User: The target is the type II toxin-antitoxin system HicB family antitoxin from a Flavobacteriales bacterium, possibly one domain of it.

Target sequence: MKLTALIEKSEDGWFVGQLEEFPEVLSQGKTLSEVKSNLLDALSVLVDANRESVAFNNKGKTVIREQLEVV

Starting antibody Fv, numbered sequentially along each chain: VH: QVQLVESGGVVVQPGGSLRLSCAASGFRVKYYGMHWVRQAPGKGLEWVSLINFIGGSTHYSDSVKGRFTISRDNSKNSLYLQMNSLRTEDTALYYCAKNQRRSSIYQDFAAWGQGTLVTVSS VL: QSVLTQPPSASGTPGQRVTISCSGSSAGGTILGVNWYQHLPGTAPKLLIYSNNKRPSGVPDRFSGSKSGTSASLAISGLQSEDEADYYCAASELGNRAVFGGGTKLTVL

The predicted pose of the binder on its target:
Amino acid sequence: MKLTALIEKSEDGWFVGQLEEFPEVLSQGKTLSEVKSNLLDALSVLVDANRESVAFNNKGKTVIREQLEVV
Amino acid sequence: QVQLVESGGVVVQPGGSLRLSCAASGFRVKYYGMHWVRQAPGKGLEWVSLINFIGGSTHYSDSVKGRFTISRDNSKNSLYLQMNSLRTEDTALYYCAKNQRRSSIYQDFAAWGQGTLVTVSS
Amino acid sequence: QSVLTQPPSASGTPGQRVTISCSGSSAGGTILGVNWYQHLPGTAPKLLIYSNNKRPSGVPDRFSGSKSGTSASLAISGLQSEDEADYYCAASELGNRAVFGGGTKLTVL
């Protein structure tokens, strides 16, 4: 699965980006490379936070953990 | 050099309305998430509202949702909080605050004003 | 929104290490990161720690933060009399929200 960033250059020369697949994830960077990196970092933080929240909510429960790969 | 100056806090009756202002200098409010945070007398800090950079999405705590409206005027480099249907529990010192980072997922209030006092009483 | 619970008070003597806890309930929301603020009454709050354990420029390294699960901690080593203040943890939450803990009044004896 590939992600898509919608990126615009703003008046102050920074790049502003948003993930299409995760529209709540927006970031900025001074270069095209930086804004892409910042978007991916923000997504990583969001995914990790969701994993921690789910783990906490299921603490003490017997669960089956299965990994899925998105092609 | 980054400065935030709040104004507009006064005594107002329950059910009334009031608009707070925050004049920013040293940066452009357009490019940062901007917040209101309040502190009631003898209480702790409470996050109130956020307006995000550029696209301007707005977000509110449950305690004020539907009654308060955050906005900004980029040409005046200013942030506003329109407060309607005021209640005595809205009595507080209201701060405006600036995000440290230009990101939608971090709420890290690096710069703060000195606050403006709103008193809601009959 | 999440509820962040802090002890209402803490104390220490100069030179000691003091920790202030911040316990989160995830019943309200997903926590993206924890920040810490120092608040001297009559002044604006000051950001001490962001993203769980990072210090802004100008904050001494005797202030440190950590997070494990929904629990976070602020540590102050080499306690000084000017550290007497109110300390707040705050969480950045998914959905562009923030929440503060109730605050801890630190007394330096």

Model: All structures and binding effects here come from computation, not measurement.

User: Might the heavy S103A, light S26N/L94P variant be expected to bind the target more poorly?

Model: No; it should bind better, and it becomes the current lead. In CDR-H3, Ser103 only grazes target Leu26 and Ser27, whereas Ala103 packs against target Val16 and Ser27, so a methyl may suit this partly nonpolar sheet. Light Asn26 and Pro94 keep their predecessors' contacts with target Phe56 and Leu46, respectively. Heavy Phe53 and Arg102 gain target Val16, while Phe53 loses Gln28. Heavy Tyr31 trades target Asp12 and Gln28 for Ser10. No single mutation can take the credit.

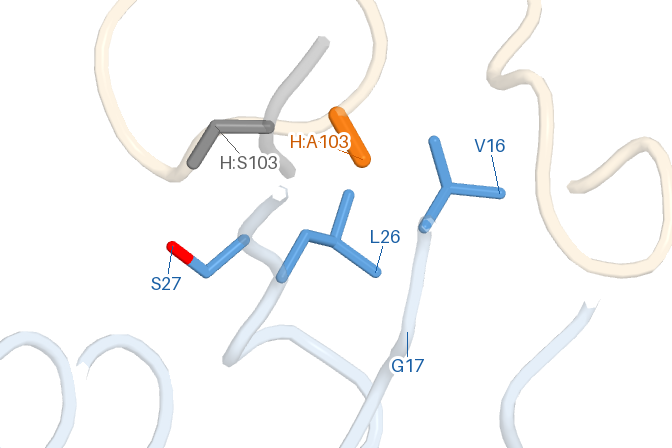
Heavy S103A by target Val16, Leu26 and Ser27, with the old side chain gray, the new orange and the target blue. These views use one predicted model apiece and draw its polar contacts as dashes; a bond that most other predictions lack is treated as absent in the text.

User: Relative to the current lead, would heavy Y31N/F109L, light G95N be expected to raise or lower binding?

Model: Lower it sharply, most likely. In the lead, heavy Tyr31 lies against target Ser10 and Glu11, and the backbone of light Gly95 hydrogen-bonds to target Glu24. Heavy Phe109 makes no stable contact. Replacing glycine could strain CDR-L3, but the variant has no reliable pose to check this against.

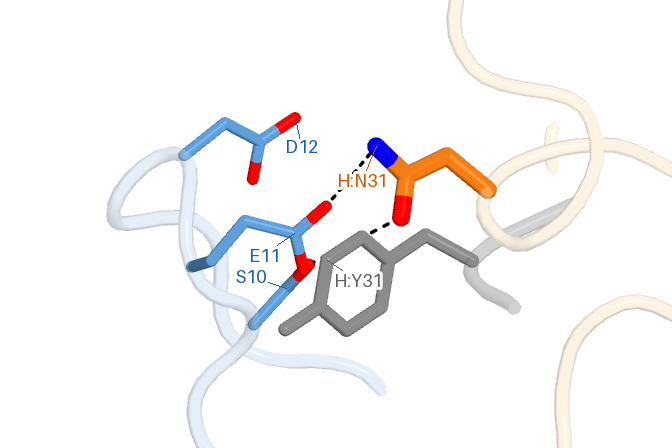
Heavy Y31N near target Ser10, Glu11 and Asp12.

User: Characterise the binding outcome of heavy K30Y/S104Y/I105Y.

Model: Severely impaired binding is predicted. Heavy Ile105 nestles against target Val25, Ala42 and Val45, while Ser104 skims the target and Lys30 has no consistent partner. Two adjacent tyrosines may crowd that nonpolar patch, though their placement is uncertain.

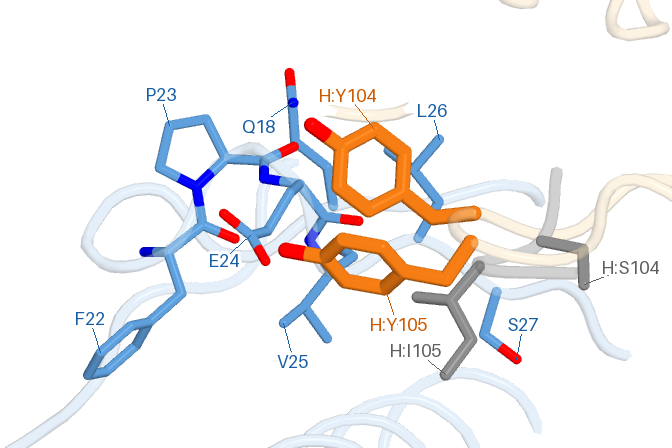
Heavy I105Y/S104Y overlaid on the lead's pose, near target Glu24, Val25 and Leu26.

User: Might light N26S/S92T/P94T be expected to bind more poorly?

Model: Yes, far poorer binding is expected, with no dependable pose. Light Pro94 rests on target Leu46, and Ser92 has no lasting contact. Serine at light 26 already reaches target Phe56 in the starting design, so suspicion falls more on CDR-L3, where threonine is more polar and flexible than proline.

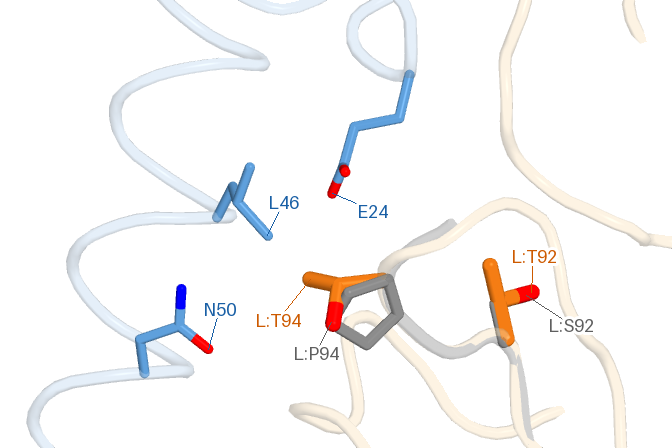
Light P94T/S92T overlaid on the lead's pose, near target Glu24, Leu46 and Asn50.

User: Would heavy I105M, light T30V/P94F be expected to raise or lower binding?

Model: Lower it greatly, most likely. Light Thr30 packs on target Ala49 and Asn50 and hydrogen-bonds to Asn50; valine has its shape but no hydroxyl. Heavy Met105 and light Phe94 also put longer side chains where compact ones meet the target's helix. Any of these could matter, and the new contacts are unresolved.

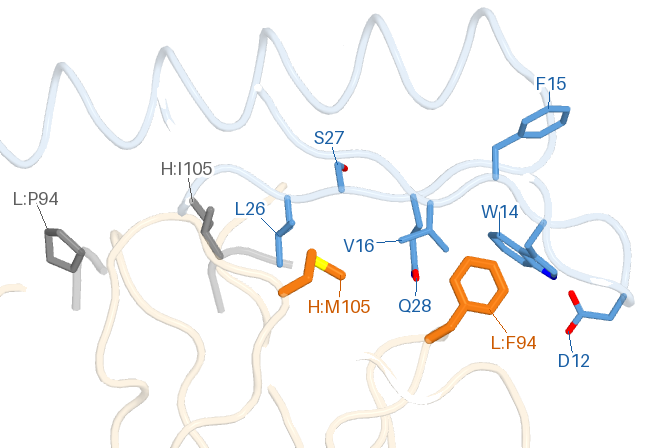
Heavy I105M and light P94F, with target Trp14, Val16 and Leu26.

User: Characterise the binding outcome of heavy F53Y/A103S, light N96G.

Model: Much weaker binding is predicted, without a trustworthy pose. Heavy Phe53 and Ala103 both touch target Val16, and each mutation adds a hydroxyl that may be unwelcome there. Light Gly96 also lacks the side chain with which Asn96 can hydrogen-bond to the backbone of target Glu24.

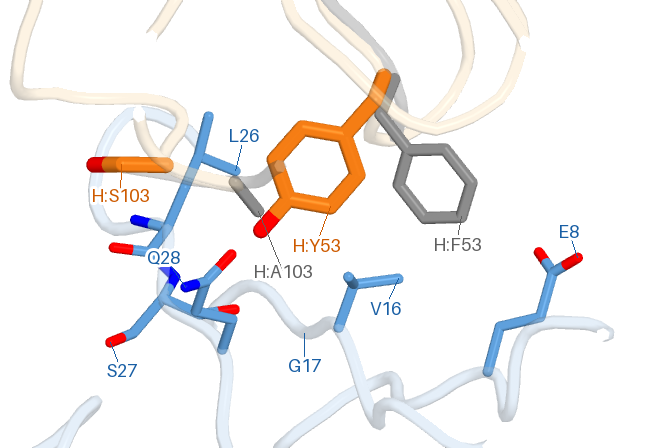
Heavy F53Y/A103S overlaid on the lead's pose, near target Val16 and Ser27.

User: Might heavy I54K/S104M, light N96K be expected to bind more poorly?

Model: Yes, it should bind far more poorly. Heavy Ile54 in CDR-H2 covers target Val16, Gly17, Gln18 and Leu26, where burying a lysine's charge is probably costly. Heavy Met104 adds bulk, and light Lys96 replaces the asparagine bonded to target Glu24. No convincing pose emerges to separate these effects.

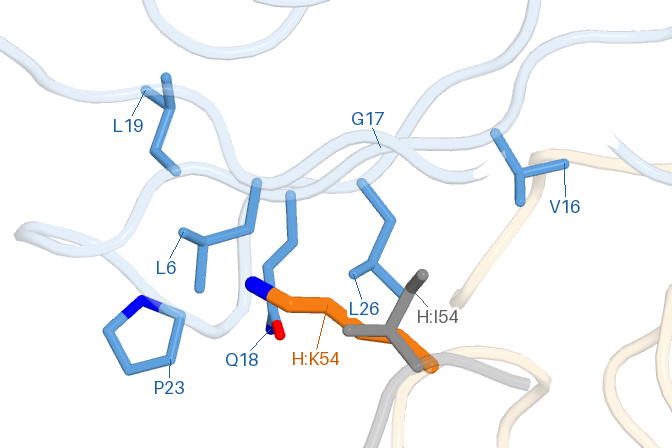
Heavy I54K overlaid on the lead's pose, near target Val16, Gly17, Gln18 and Leu26.

User: Against the current lead, would heavy F53Y/R102F, light N96G be expected to raise or lower binding?

Model: Lower it substantially, most likely. Heavy Arg102 forms a salt bridge with target Asp12, packs on Trp14 and Val16, and makes a backbone hydrogen bond with Gln28. Phenylalanine could pack but cannot pair with the acid. The pose is uncertain, and the other two mutations also appear in an earlier weakened variant.

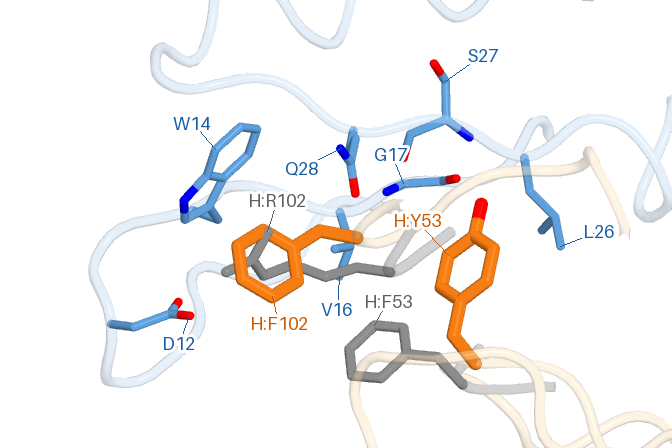
Heavy R102F/F53Y overlaid on the lead's pose, near target Asp12, Trp14 and Val16.

User: Characterise the binding outcome of heavy F53Y/R102K, light G28S.

Model: Impaired binding is predicted. Lysine keeps the charge of heavy Arg102 but lacks its flat guanidinium group, which may suit target Asp12 and Trp14 together. Heavy Tyr53 is again a suspect, while light Gly28 only brushes target Ser53 and Asn57. The variant cannot be placed with confidence.

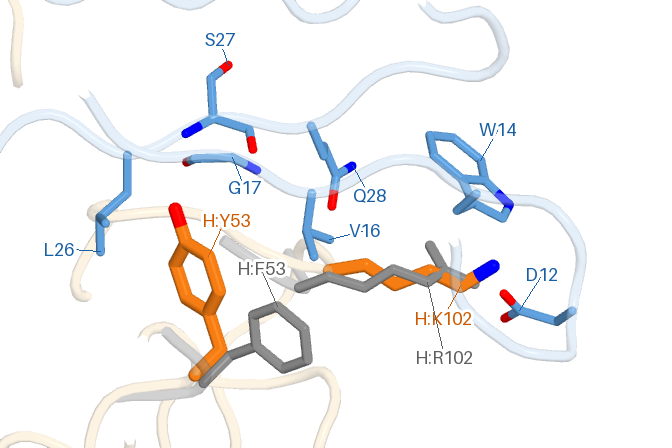
Heavy R102K/F53Y overlaid on the lead's pose, near target Asp12, Trp14 and Val16.

User: Might heavy I54L/A103N, light N96G be expected to bind more poorly?

Model: Yes, poorer binding is expected, and the pose is unclear. Leucine branches differently from heavy Ile54 and may fit the target's sheet less closely. Heavy Asn103 brings a larger, polar group toward target Val16, and light Asn96's link to target Glu24 is again at stake.

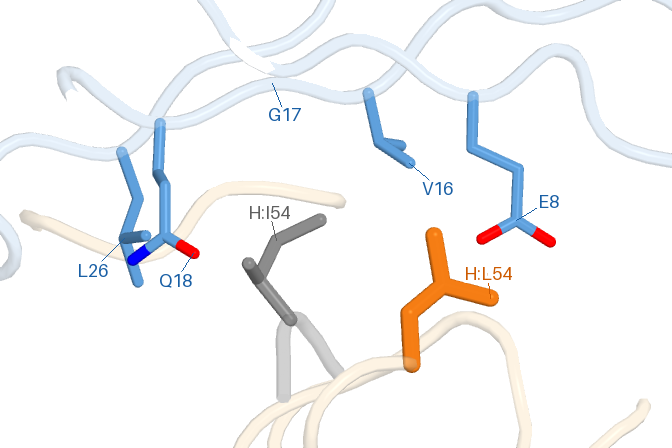
Heavy I54L overlaid on the lead's pose, near target Val16, Gln18 and Leu26.

User: Would heavy I105F, light I31T/L32V be expected to raise or lower binding?

Model: Lower it steeply, most likely. Light Leu32 packs against target Leu46, which valine may be too short to reach; light Ile31 just grazes target Ala49. Like tyrosine and methionine, phenylalanine at heavy 105 accompanies an unreliable pose, hinting that isoleucine's shape matters beyond its hydrophobicity.

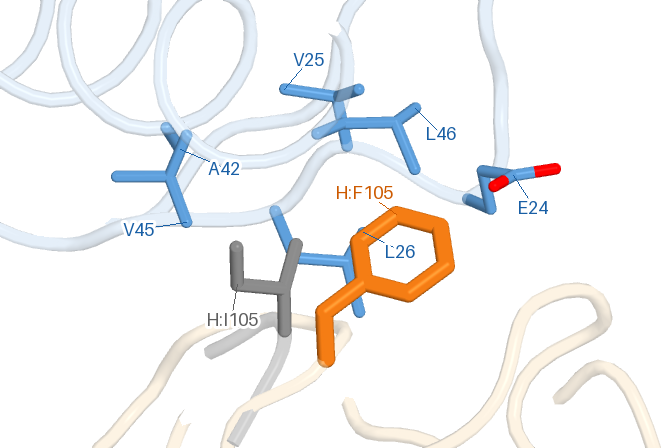
Heavy I105F overlaid on the lead's pose, near target Val25, Ala42 and Val45.

User: Characterise the binding outcome of heavy Y31K/F53I, light N96K.

Model: Weaker binding is predicted. Heavy Ile53 stays nonpolar but lacks the ring that meets target Val16. The lysines replace heavy Tyr31 and light Asn96, which hydrogen-bond to the backbones of target Glu11 and Glu24. Positive charge near these acids apparently does not compensate, though no firm pose shows why.

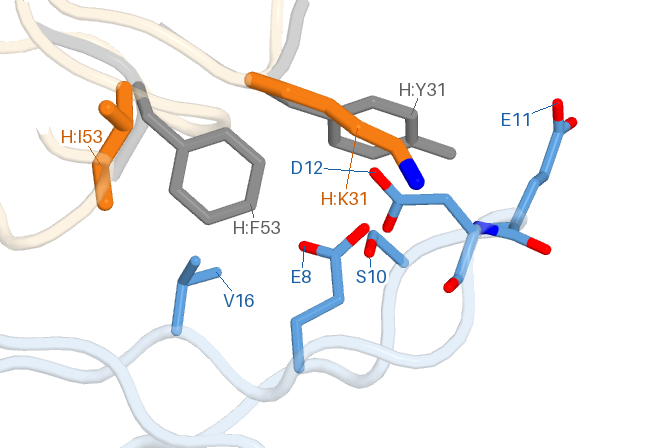
Heavy Y31K/F53I overlaid on the lead's pose, near target Ser10, Glu11 and Val16.

User: Might heavy F53N, light N26F/I31E be expected to bind more poorly?

Model: Yes, much poorer binding is expected. Heavy Asn53 offers target Val16 little nonpolar surface, and light Glu31 puts a charge near target Ala49. Light Phe26 could in principle stack on target Phe56, but no credible pose supports that.

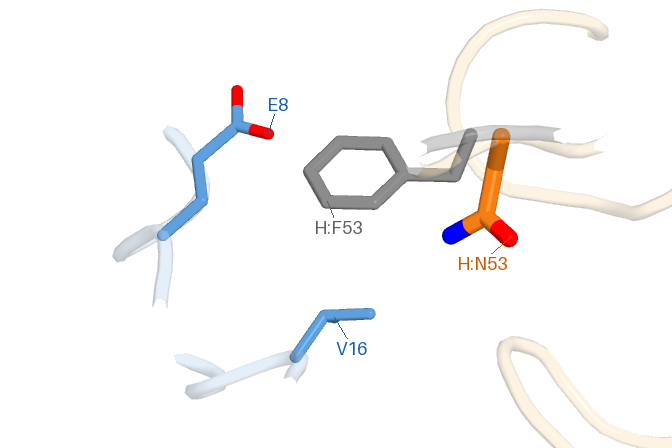
Heavy F53N with target Glu8 and Val16.

User: Relative to the current lead, would heavy Y31R/R101K, light A27L be expected to raise or lower binding?

Model: Lower it heavily, most likely, with the pose in doubt. Arginine replaces the heavy Tyr31 ring beside target Ser10 and Glu11. Heavy Arg101 and light Ala27 only skim target Gln28 and Asn57, respectively, so the contacts do not readily explain a drop this large.

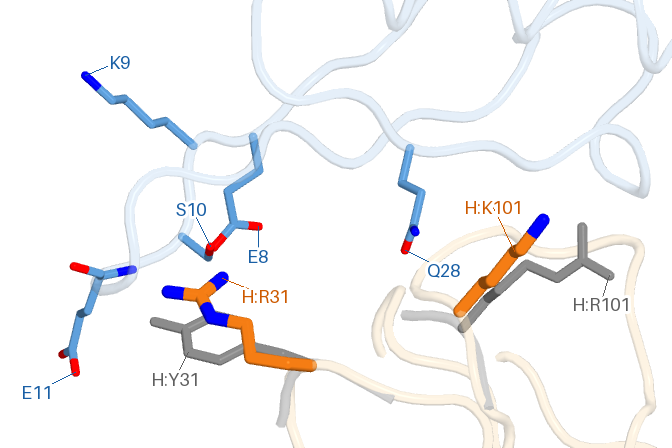
Heavy Y31R/R101K overlaid on the lead's pose, near target Ser10, Glu11 and Gln28.

User: Characterise the binding outcome of heavy R102D/Y106G, light T30G.

Model: Greatly impaired binding is predicted, with no settled pose. Heavy Asp102 would likely repel target Asp12, and light Gly30 has no hydroxyl for target Asn50. Heavy Tyr106 hardly meets target Val45, but glycine there could loosen CDR-H3.

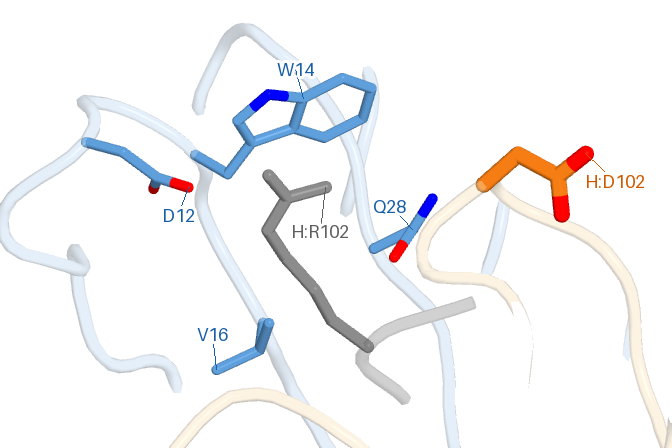
Heavy R102D overlaid on the lead's pose, near target Asp12 and Trp14.

User: Might heavy R102F, light G28H/R97N be expected to bind more poorly?

Model: Yes, it should bind much more poorly. Light Gly28 and Arg97 have little or no target contact, so losing the salt bridge from heavy Arg102 to target Asp12 is a natural suspect. The pose is unreliable, however, and light His28 could also distort CDR-L1.

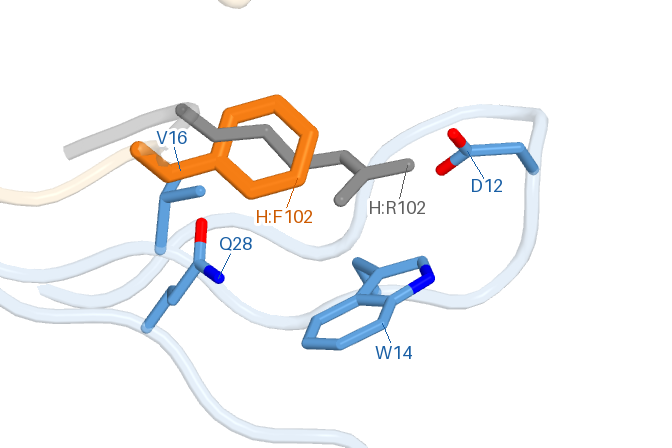
Heavy R102F overlaid on the lead's pose, near target Asp12, Trp14 and Val16.

User: Would heavy N52V/R102K/S104M be expected to raise or lower binding?

Model: Lower it markedly, most likely. Heavy Asn52 and Ser104 lightly touch target Leu26, and more hydrophobic replacements yield no well-defined pose. Methionine may be too large there, and lysine again may be an imperfect stand-in for heavy Arg102.

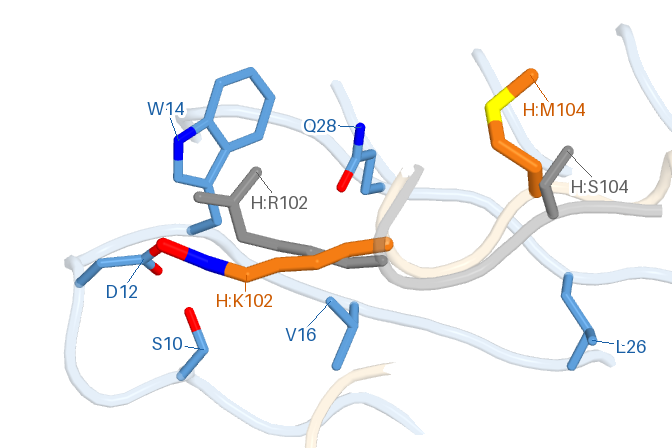
Heavy R102K/S104M with target Asp12, Trp14 and Leu26.

User: Characterise the binding outcome of heavy R28I/Y31N/N99D.

Model: Greatly improved binding is predicted, making this the current lead. Heavy positions 28 and 99 have no stable target contact before or after, and Asn31 merely brushes target Ser10 and Asp12, giving up Tyr31's packing and hydrogen bond. Heavy Phe53 gains target Ser10, heavy Arg102 packs on target Gln28, and heavy Ala103 moves from target Val16 and Ser27 to Leu26. Light Asn96 stops packing on target Glu24 but keeps its hydrogen bond.

The loops may settle better, though the contacts do not establish this. Y31N also appears in a much weaker variant, so its companions evidently matter.

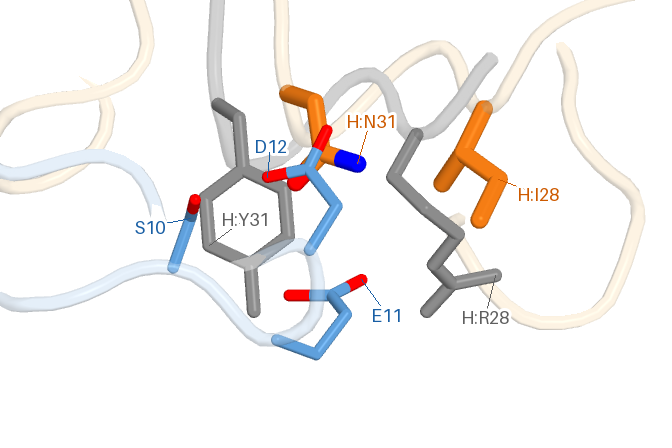
Heavy Y31N/R28I with target Ser10, Glu11 and Asp12.

User: Which design is best overall, and what does this target want?

Model: That lead, carrying heavy R28I/Y31N/N99D/S103A and light S26N/L94P, is predicted to bind far better than the start, with a confidently modelled interface.

Final sequence: VH: QVQLVESGGVVVQPGGSLRLSCAASGFIVKNYGMHWVRQAPGKGLEWVSLINFIGGSTHYSDSVKGRFTISRDNSKNSLYLQMNSLRTEDTALYYCAKDQRRASIYQDFAAWGQGTLVTVSS VL: QSVLTQPPSASGTPGQRVTISCSGSNAGGTILGVNWYQHLPGTAPKLLIYSNNKRPSGVPDRFSGSKSGTSASLAISGLQSEDEADYYCAASEPGNRAVFGGGTKLTVL

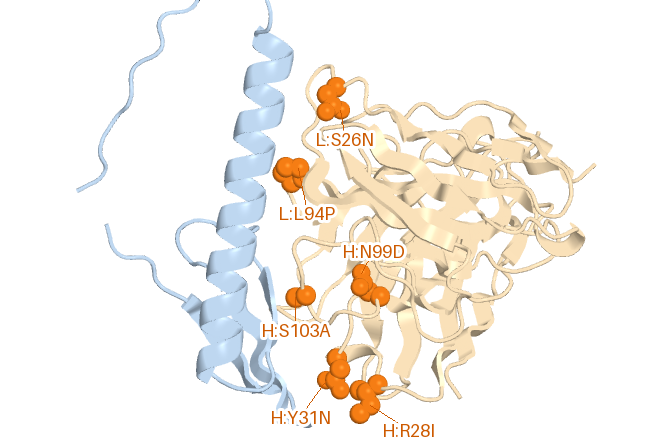
The final complex, target pale blue and binder pale orange, with side chains changed from the start as orange spheres.

On the target's sheet, the predictions favor nonpolar packing: heavy Phe53 on Glu8, Ser10 and Val16, heavy Ile54 across Val16 to Gln18 and Leu26, and a small heavy Ala103 on Leu26. Heavy Arg102 supplies both a charge for target Asp12 and packing on Trp14, Val16 and Gln28.

Along the target's helix, they favor aliphatic side chains, with heavy Ile105 on Ala42 and Val45, and light Leu32 and Pro94 on Leu46. Light Thr30 offers a hydroxyl to target Asn50, light Asn26 meets target Phe56, and light Gly95 and Asn96 hydrogen-bond to target Glu24.

They disfavor replacing heavy Phe53, Ile54, Arg102, Ile105 or light Asn96, even conservatively, as well as bulk at heavy 104 and positive charge at heavy 31. Because mutations always come in groups, each individual preference remains an inference.